Scientist: The target is a DUF1488 domain-containing protein from Cohaesibacter: MGLVFPNQTCNVDEDTGIIRFSGYDGLMEIRFSMTFETLDHLMKAHDEERQPHRQAFENLRSRIQNAAMRAYSRTRKSFYRLGLDSNF

The starting nanobody, numbered sequentially along its chain, is: QVQLVETGGGLVQPGGSLRLSCTASGFMEDNDIMNWVRQAPGKGLEWLSLIMVFNGFTSYADSVKGRFTISRDNAKNTLYLQMNSLQPDDTAVYFCARIEYNYFTGLSNGAYHWGQGTQVTVSS

Co-folded model of the target and the binder:
């Protein structure tokens, strides 16, 4: 049994500069966030063109979801903030 | 307000098959995650499977993978669980459950909607 991401999209909160998404372990929702700064660095690191944050998230989704799965596997919580130290 | 009603339970011999249905009183929303869960006598809830209504993404618990199949009809009104190769330890009350997704937060709104359940008994 592992963490899955049925909804492939994210919420882009322009007021706080945070991207939010969730995965599921059974019925348990596991929530993830990352800052715009973190996503911007990820875009630059992987040669993505400058683009709206929603589009950047979608283009980098596999890397972001893999980092989320690794974070969940290391320490079981219901909320995680993925930062620059998250091995994307 | 969505009400969920499970049907299709009953008595079946080991090795048999059943198909459960979950009918929603309204349409399932594209962002809903629909689930099957069971509770065996004297045990806690066991999550079995989910389907994301919008894109048809599915996932299964290891205990039922390969034997159970979740699906839904194109009208977005009925959720199914096809159960094959049933064994006595599959005996349980089976529930469907709906998780609402909140567009504004990108997360669930914390609301779970449950059916009343349908009894499945696997016995010779």
């Amino acid at each position: 049994m592992g963490l899955v991401f049925p909804n492939q999209t994210c919420n882009v909160d322009e007021d706080t500069g945070i991207i939010r998404f969730s995965g599921y372990d059974g019925l348990m929702e596991i929530r993830f966030s990352m800052t715009f700064e973190t996503l911007d660095h990820l875009m630059k690191a992987h040669d993505e063109e400058r683009q709206p944050h929603r589009q950047a998230f979608e283009n980098l989704r596999s890397r972001i979801q893999n980092a989320a799965m690794r974070a969940y596997s290391r320490t079981r919580k219901s909320f995680y903030r993925l930062g620059l130290d998250s091995n994307f | 307000q969505v009400q969920l009603v499970e049907t299709g339970g009953g008595l079946v011999q080991p090795g048999g098959s059943l198909r459960l249905s979950c009918t929603a009183s309204g349409f399932m929303e594209d962002n809903d995650i629909m689930n099957w869960v069971r509770q065996a006598p004297g045990k806690g809830l066991e999550w079995l499977s989910l389907i994301m209504v919008f894109n048809g993404f599915t996932s299964y618990a290891d205990s039922v993978k390969g034997r159970f199949t979740i699906s839904r009809d194109n009208a977005k009104n009925t959720l199914y669980l096809q159960m094959n190769s049933l064994q006595p330890d599959d005996t349980a009350v089976y529930f469907c459950a709906r998780i609402e997704y909140n567009y504004f937060t990108g997360l669930s709104n914390g609301a779970y909607h449950w059916g009343q359940g349908t009894q499945v008994t696997v016995s010779s």

Colleague: None of these binders has been made or assayed, so all structures and binding effects are predictions.

Scientist: What does the binder mutation Ile33Met do in CDR1?

Colleague: Predicted binding is essentially unchanged, so the starting design remains the current lead. Methionine, also hydrophobic, covers the target's Pro6 and Tyr24 as isoleucine does, although the binder's Ile99 loses contact with that tyrosine.

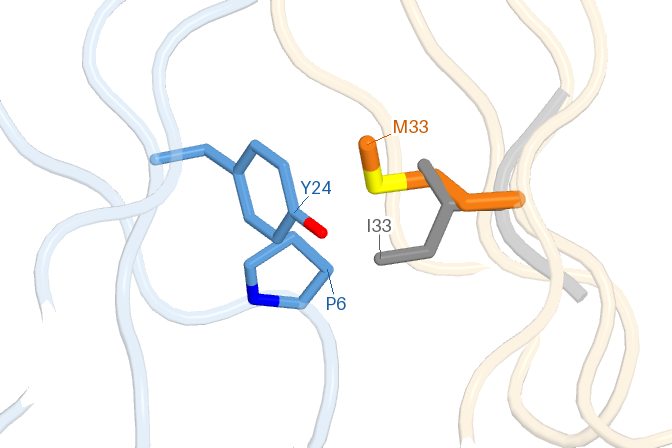
Ile33Met beside target Pro6 and Tyr24, with the old side chain gray, the new one orange and target residues blue. In every panel, a dashed line is a polar contact in that particular model; some don't hold up in repeat predictions, and the text doesn't count them.

Scientist: How about Leu107Ile+Ser108Asp in CDR3?

Colleague: That is computed to be highly unfavorable. Leu107 normally rests against target Phe21, Ser22 and Arg31, while Ser108 hydrogen-bonds to target Glu29. The variant has no reliable placement, but aspartate plausibly repels that glutamate.

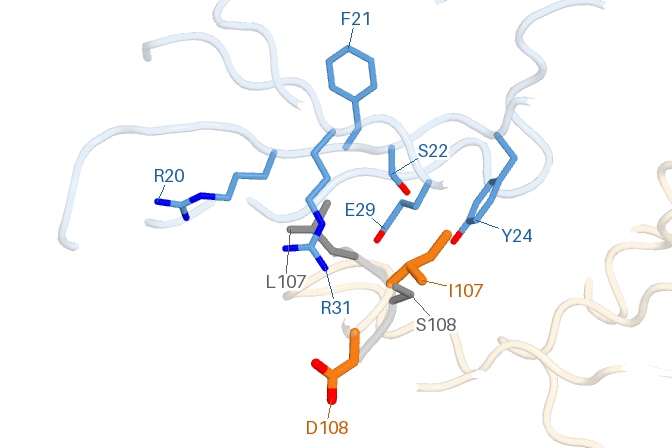
Leu107Ile+Ser108Asp overlaid on the earlier pose, near target Phe21, Ser22, Glu29 and Arg31.

Scientist: And Ile99Trp+Leu107Glu, in the same loop?

Colleague: Predicted binding is sharply reduced, with no dependable bound structure. Tryptophan may crowd the spot where Ile99 meets target Tyr24, and glutamate puts a charge where leucine provides nonpolar packing. Either could be responsible.

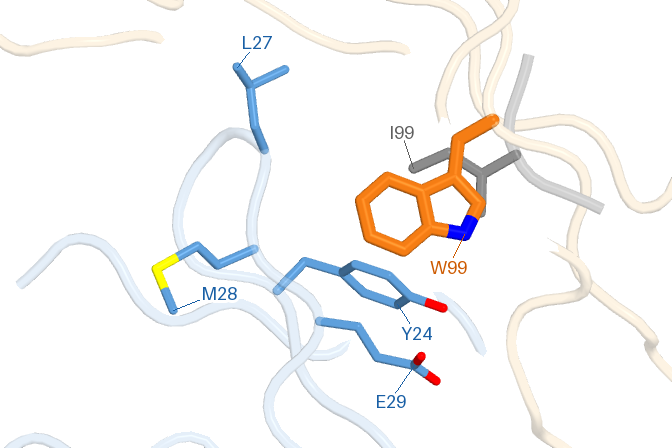
Ile99Trp with target Tyr24, Leu27, Met28 and Glu29.

Scientist: What comes of Tyr101Thr+Ser108His, also in CDR3?

Colleague: The pair is computed to be about neutral and is not kept. Threonine gives up tyrosine's hydrogen bond and packing with target Asn7. Histidine retains the backbone bonds to target Glu29 and Arg31, and leans on Glu29 in place of serine's side-chain bond. New contacts, from binder Ile99 to target Leu27 and binder Thr105 to target Asn11, may offset the losses.

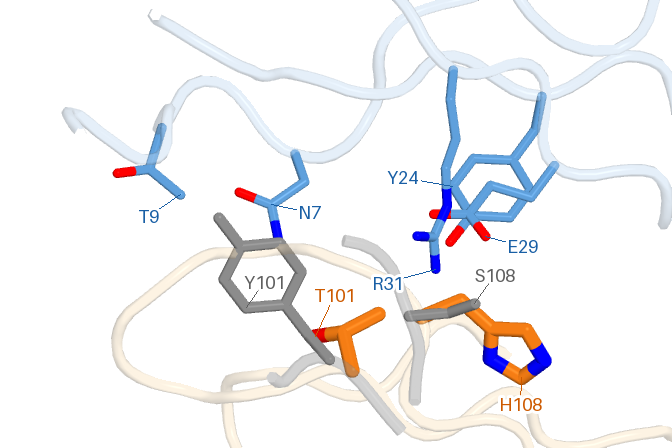
Tyr101Thr+Ser108His among target Asn7, Tyr24, Glu29 and Arg31.

Scientist: What happens with Phe57Trp+Thr105Lys?

Colleague: This is expected to be a far weaker binder, and its position on the target is uncertain. In CDR2, Phe57 lies against target Val4 and Pro6, where a larger ring may not fit. In CDR3, Thr105 grazes target Asn11 and Arg20, so lysine could meet a like charge.

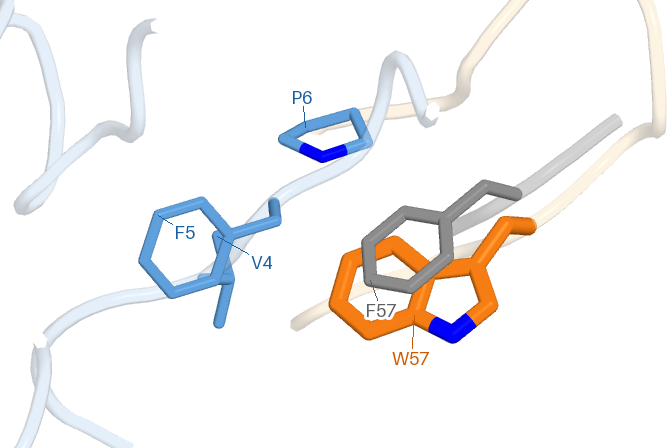
Phe57Trp beside target Val4, Phe5 and Pro6.

Scientist: And Ser108Tyr alone?

Colleague: Predicted binding is greatly reduced. Serine's small hydroxyl side chain bonds to target Glu29, whereas tyrosine yields no convincing complex. Histidine is tolerated in the earlier pair, so the trouble may be tyrosine's greater reach.

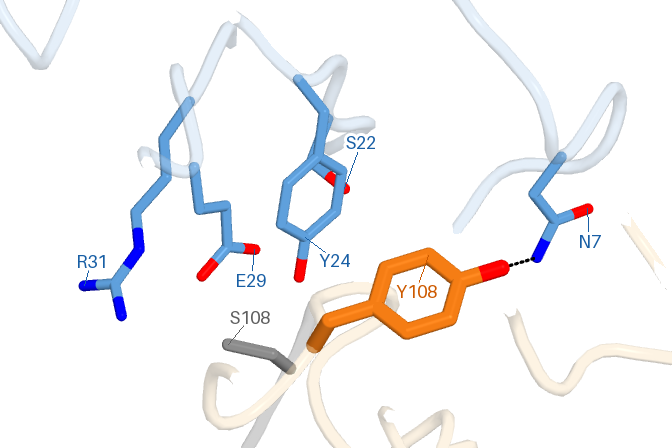
Ser108Tyr with target Tyr24, Glu29 and Arg31.

Scientist: This round pairs Phe104Ser+Thr105Trp in CDR3. How does it fare?

Colleague: It is computed to be unfavorable. Tryptophan gains packing against target Arg20, Arg31 and Phe79, plus a backbone bond to Arg31. However, binder position 104 loses its backbone bond to target Asn11, and Ser108 its side-chain bond to target Glu29. The added packing apparently fails to compensate.

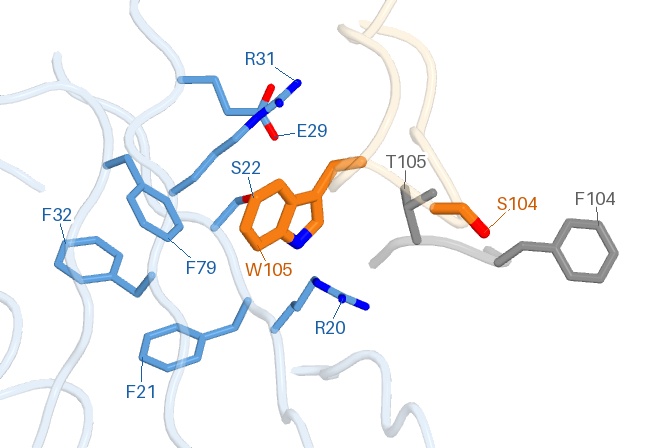
Phe104Ser+Thr105Trp near target Arg20, Arg31 and Phe79, with the old binder overlaid on the new pose.

Scientist: What about Thr105Gly+Ser108Pro?

Colleague: A much weaker binder is expected, with no trustworthy docking. Ser108 bonds through its backbone to target Glu29 and Arg31. Proline lacks both the amide hydrogen and the hydroxyl, which could break that network, while glycine at the lightly touching position 105 may loosen the loop.

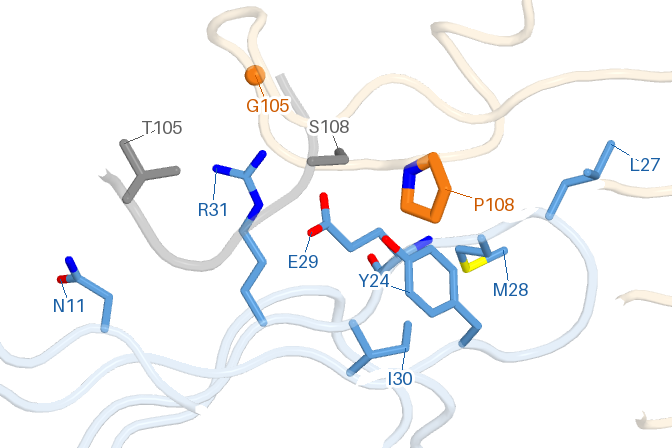
Thr105Gly+Ser108Pro overlaid on the earlier pose, near target Asn11, Glu29 and Arg31.

Scientist: And Asp30Gly+Tyr101Phe?

Colleague: Predicted binding is improved, and this becomes the current lead. Phenylalanine keeps the ring against target Asn7 without the hydroxyl's hydrogen bond, suggesting that bond is dispensable. Position 30 in CDR1 has no lasting target contact either way. Binder Ile99 also loses target Tyr24, and Ser108 its backbone bond to target Arg31, so the contacts don't explain the gain, and neither mutation can take sole credit.

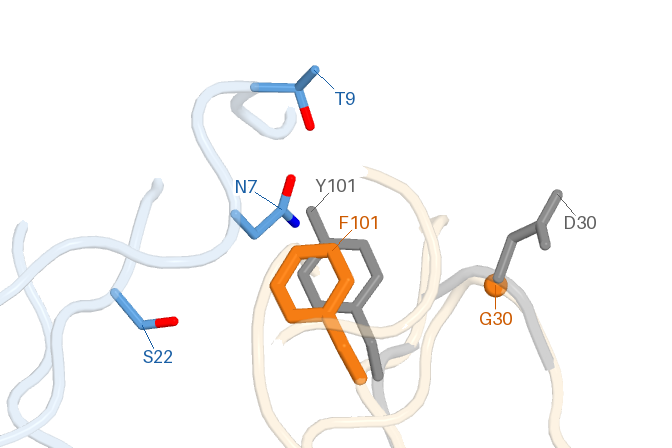
Asp30Gly+Tyr101Phe with target Asn7, Thr9 and Ser22.

Scientist: On that background, what does Ser59Ile+Ser108Lys do?

Colleague: It is computed to be strongly unfavorable, leaving the binding mode unresolved. Isoleucine adds bulk where Ser59 in CDR2 touches target Val4. Lysine complements the charge of target Glu29, but may be too long to replace serine's bond.

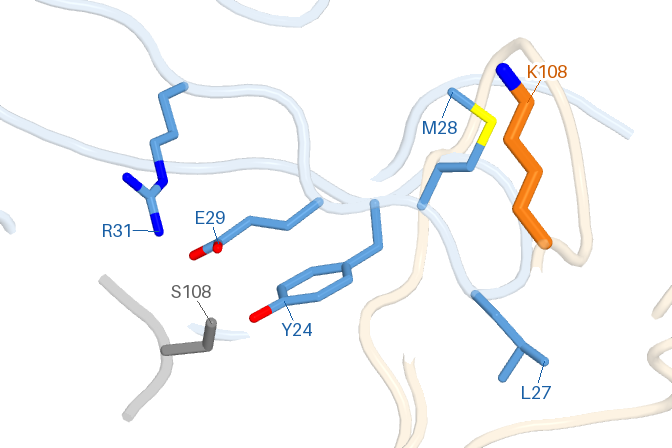
Ser108Lys overlaid on the earlier pose, near target Tyr24, Glu29 and Arg31.

Scientist: How does Leu107Ile+Tyr112Leu compare?

Colleague: Predicted binding is reduced. Residue 107 shifts its packing from target Arg31 to Arg20. Further along CDR3, Leu112 still touches target Leu27 but has no hydroxyl to bond to its backbone, which may account for part of the cost.

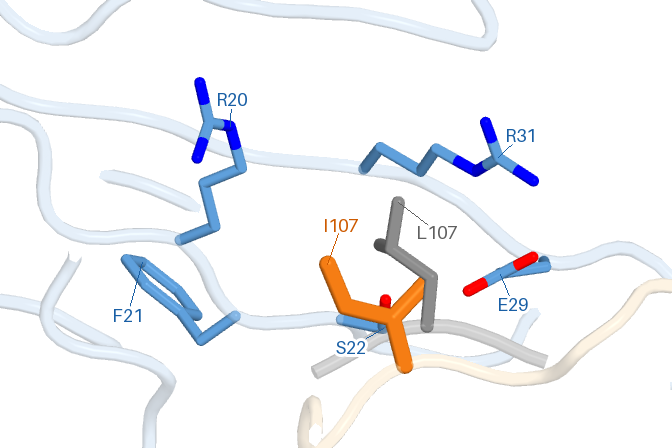
Leu107Ile beside target Arg20, Ser22 and Arg31.

Scientist: What about Asp32Gly in CDR1?

Colleague: This is expected to be a stronger binder and takes over as the current lead. Neither residue holds a steady contact with the target, yet CDR3 rearranges. Its Gly106 gains a backbone bond to target Asn7, and Leu107 moves from target Arg31 to Asn11 and Arg20, while Phe104 and Ser108 lose backbone bonds. The benefit seems indirect, perhaps from removing a charge or freeing the backbone.

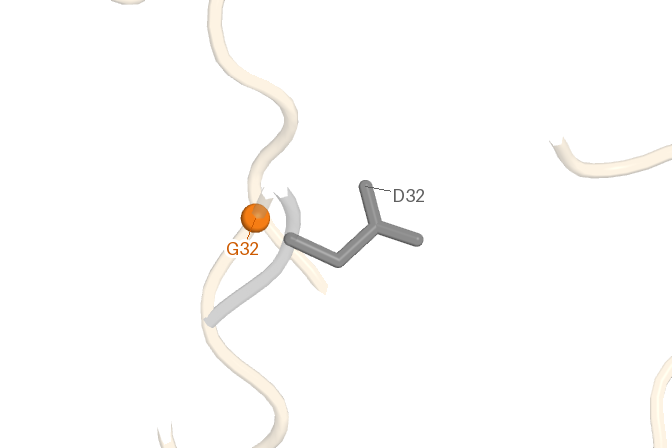
Asp32Gly, with no target residue close enough to draw.

Scientist: And Ser108Asp by itself?

Colleague: Predicted binding is drastically reduced, and no credible complex emerges. Serine's hydrogen bond to target Glu29 would give way to two neighboring carboxylates, which supports the repulsion suspected earlier.

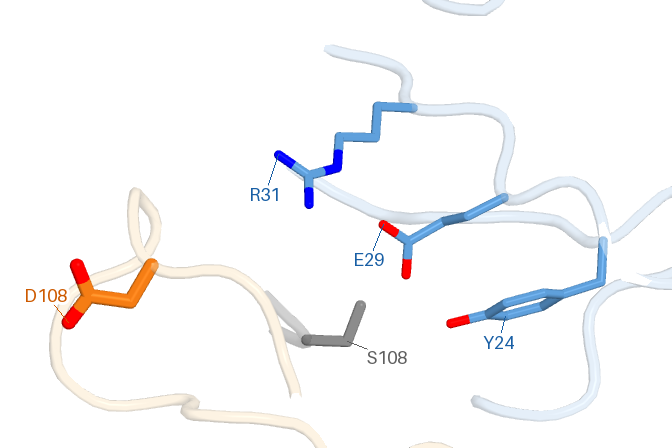
Ser108Asp overlaid on the earlier pose, near target Tyr24, Glu29 and Arg31.

Scientist: What does Phe101Gly do?

Colleague: It is computed to be unfavorable. The ring's contact with target Asn7 disappears, as do the contacts just gained by binder Gly106 and Leu107. The ring may therefore help brace this arrangement of CDR3.

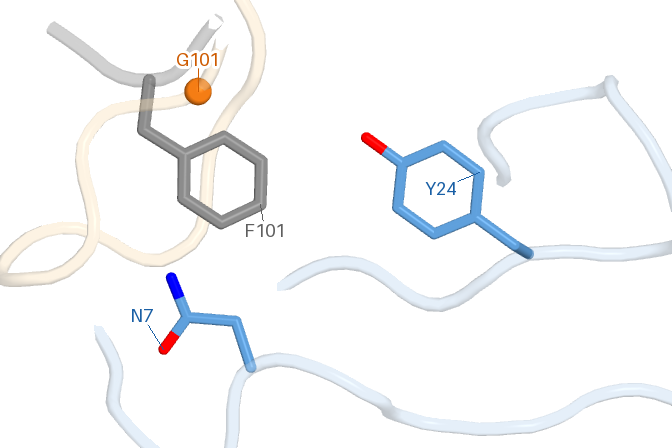
Phe101Gly beside target Asn7 and Tyr24.

Scientist: And Phe57Ala+Tyr112Val?

Colleague: That variant is expected to be a far weaker binder and cannot be placed reliably. Alanine removes the ring covering target Val4 and Pro6, and valine cannot make tyrosine's bond to the backbone of target Leu27. Both losses could contribute.

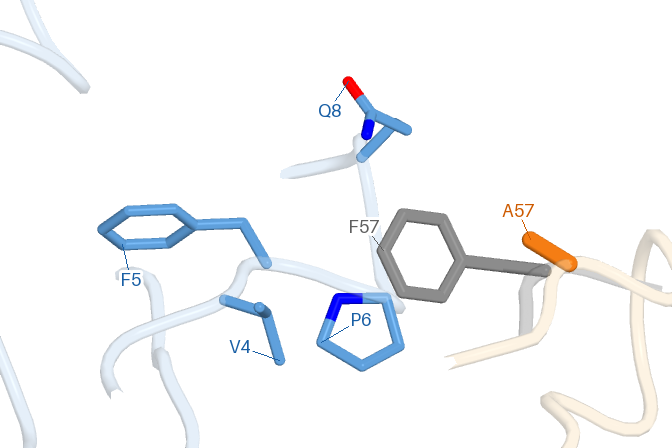
Phe57Ala overlaid on the earlier pose, near target Val4, Phe5, Pro6 and Gln8.

Scientist: What about Met52Val+Asn55Tyr in CDR2?

Colleague: Predicted binding is reduced, so the current lead stands. The shorter valine keeps target Pro6 but no longer reaches Asn7, and tyrosine loses asparagine's bond to the Pro6 backbone. Backbone bonds return at binder Phe104 and Ser108, apparently without making up the difference.

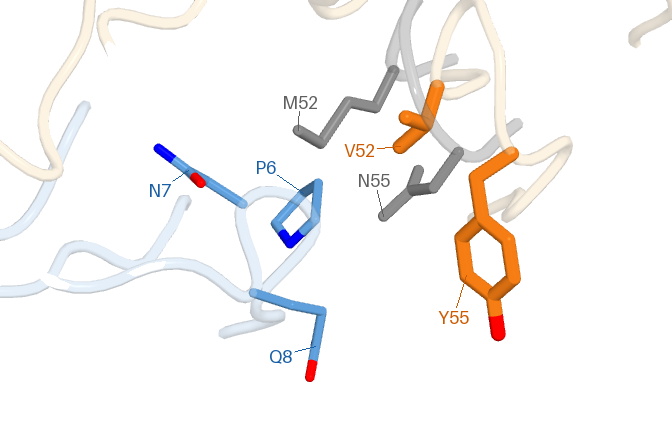
Met52Val+Asn55Tyr with target Pro6, Asn7 and Gln8.

Scientist: Which design comes out best overall?

Colleague: The one carrying Asp30Gly+Asp32Gly+Tyr101Phe, expected to be a much stronger binder than the start: QVQLVETGGGLVQPGGSLRLSCTASGFMEGNGIMNWVRQAPGKGLEWLSLIMVFNGFTSYADSVKGRFTISRDNAKNTLYLQMNSLQPDDTAVYFCARIEFNYFTGLSNGAYHWGQGTQVTVSS

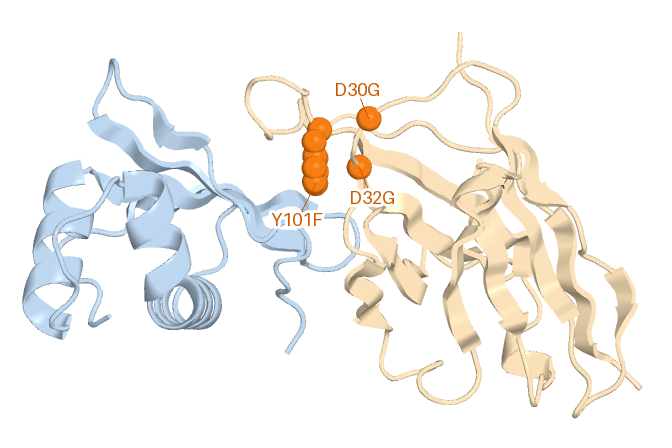
The final complex, with the target pale blue, the binder pale orange and the changes Asp30Gly+Asp32Gly+Tyr101Phe as orange spheres.

Scientist: So what does this target want from a binder?

Colleague: The predictions favor largely hydrophobic cover for two target loop patches. Leu27 is surrounded by binder Asn35, Val37, Trp47, Tyr112 and Trp114, while the Val4 and Pro6 patch meets binder Ile33, Leu50, Met52, Phe57 and Ser59. The binder's Asn55 and Tyr112 add hydrogen bonds to the target backbone.

In CDR3, they favor isoleucine at 99 against target Tyr24, a phenyl ring at 101 against Asn7, leucine at 107 against Asn11 and Arg20, and a small hydrogen-bond donor at 108 for Glu29. In CDR1, they prefer glycine to aspartate at 32, and possibly at 30.

They argue against aspartate or tyrosine at binder position 108 and glycine at 101. Paired mutations also cast doubt on proline or lysine at 108, on shortening Met52, and on replacing Asn55, Phe57, Leu107 or Tyr112.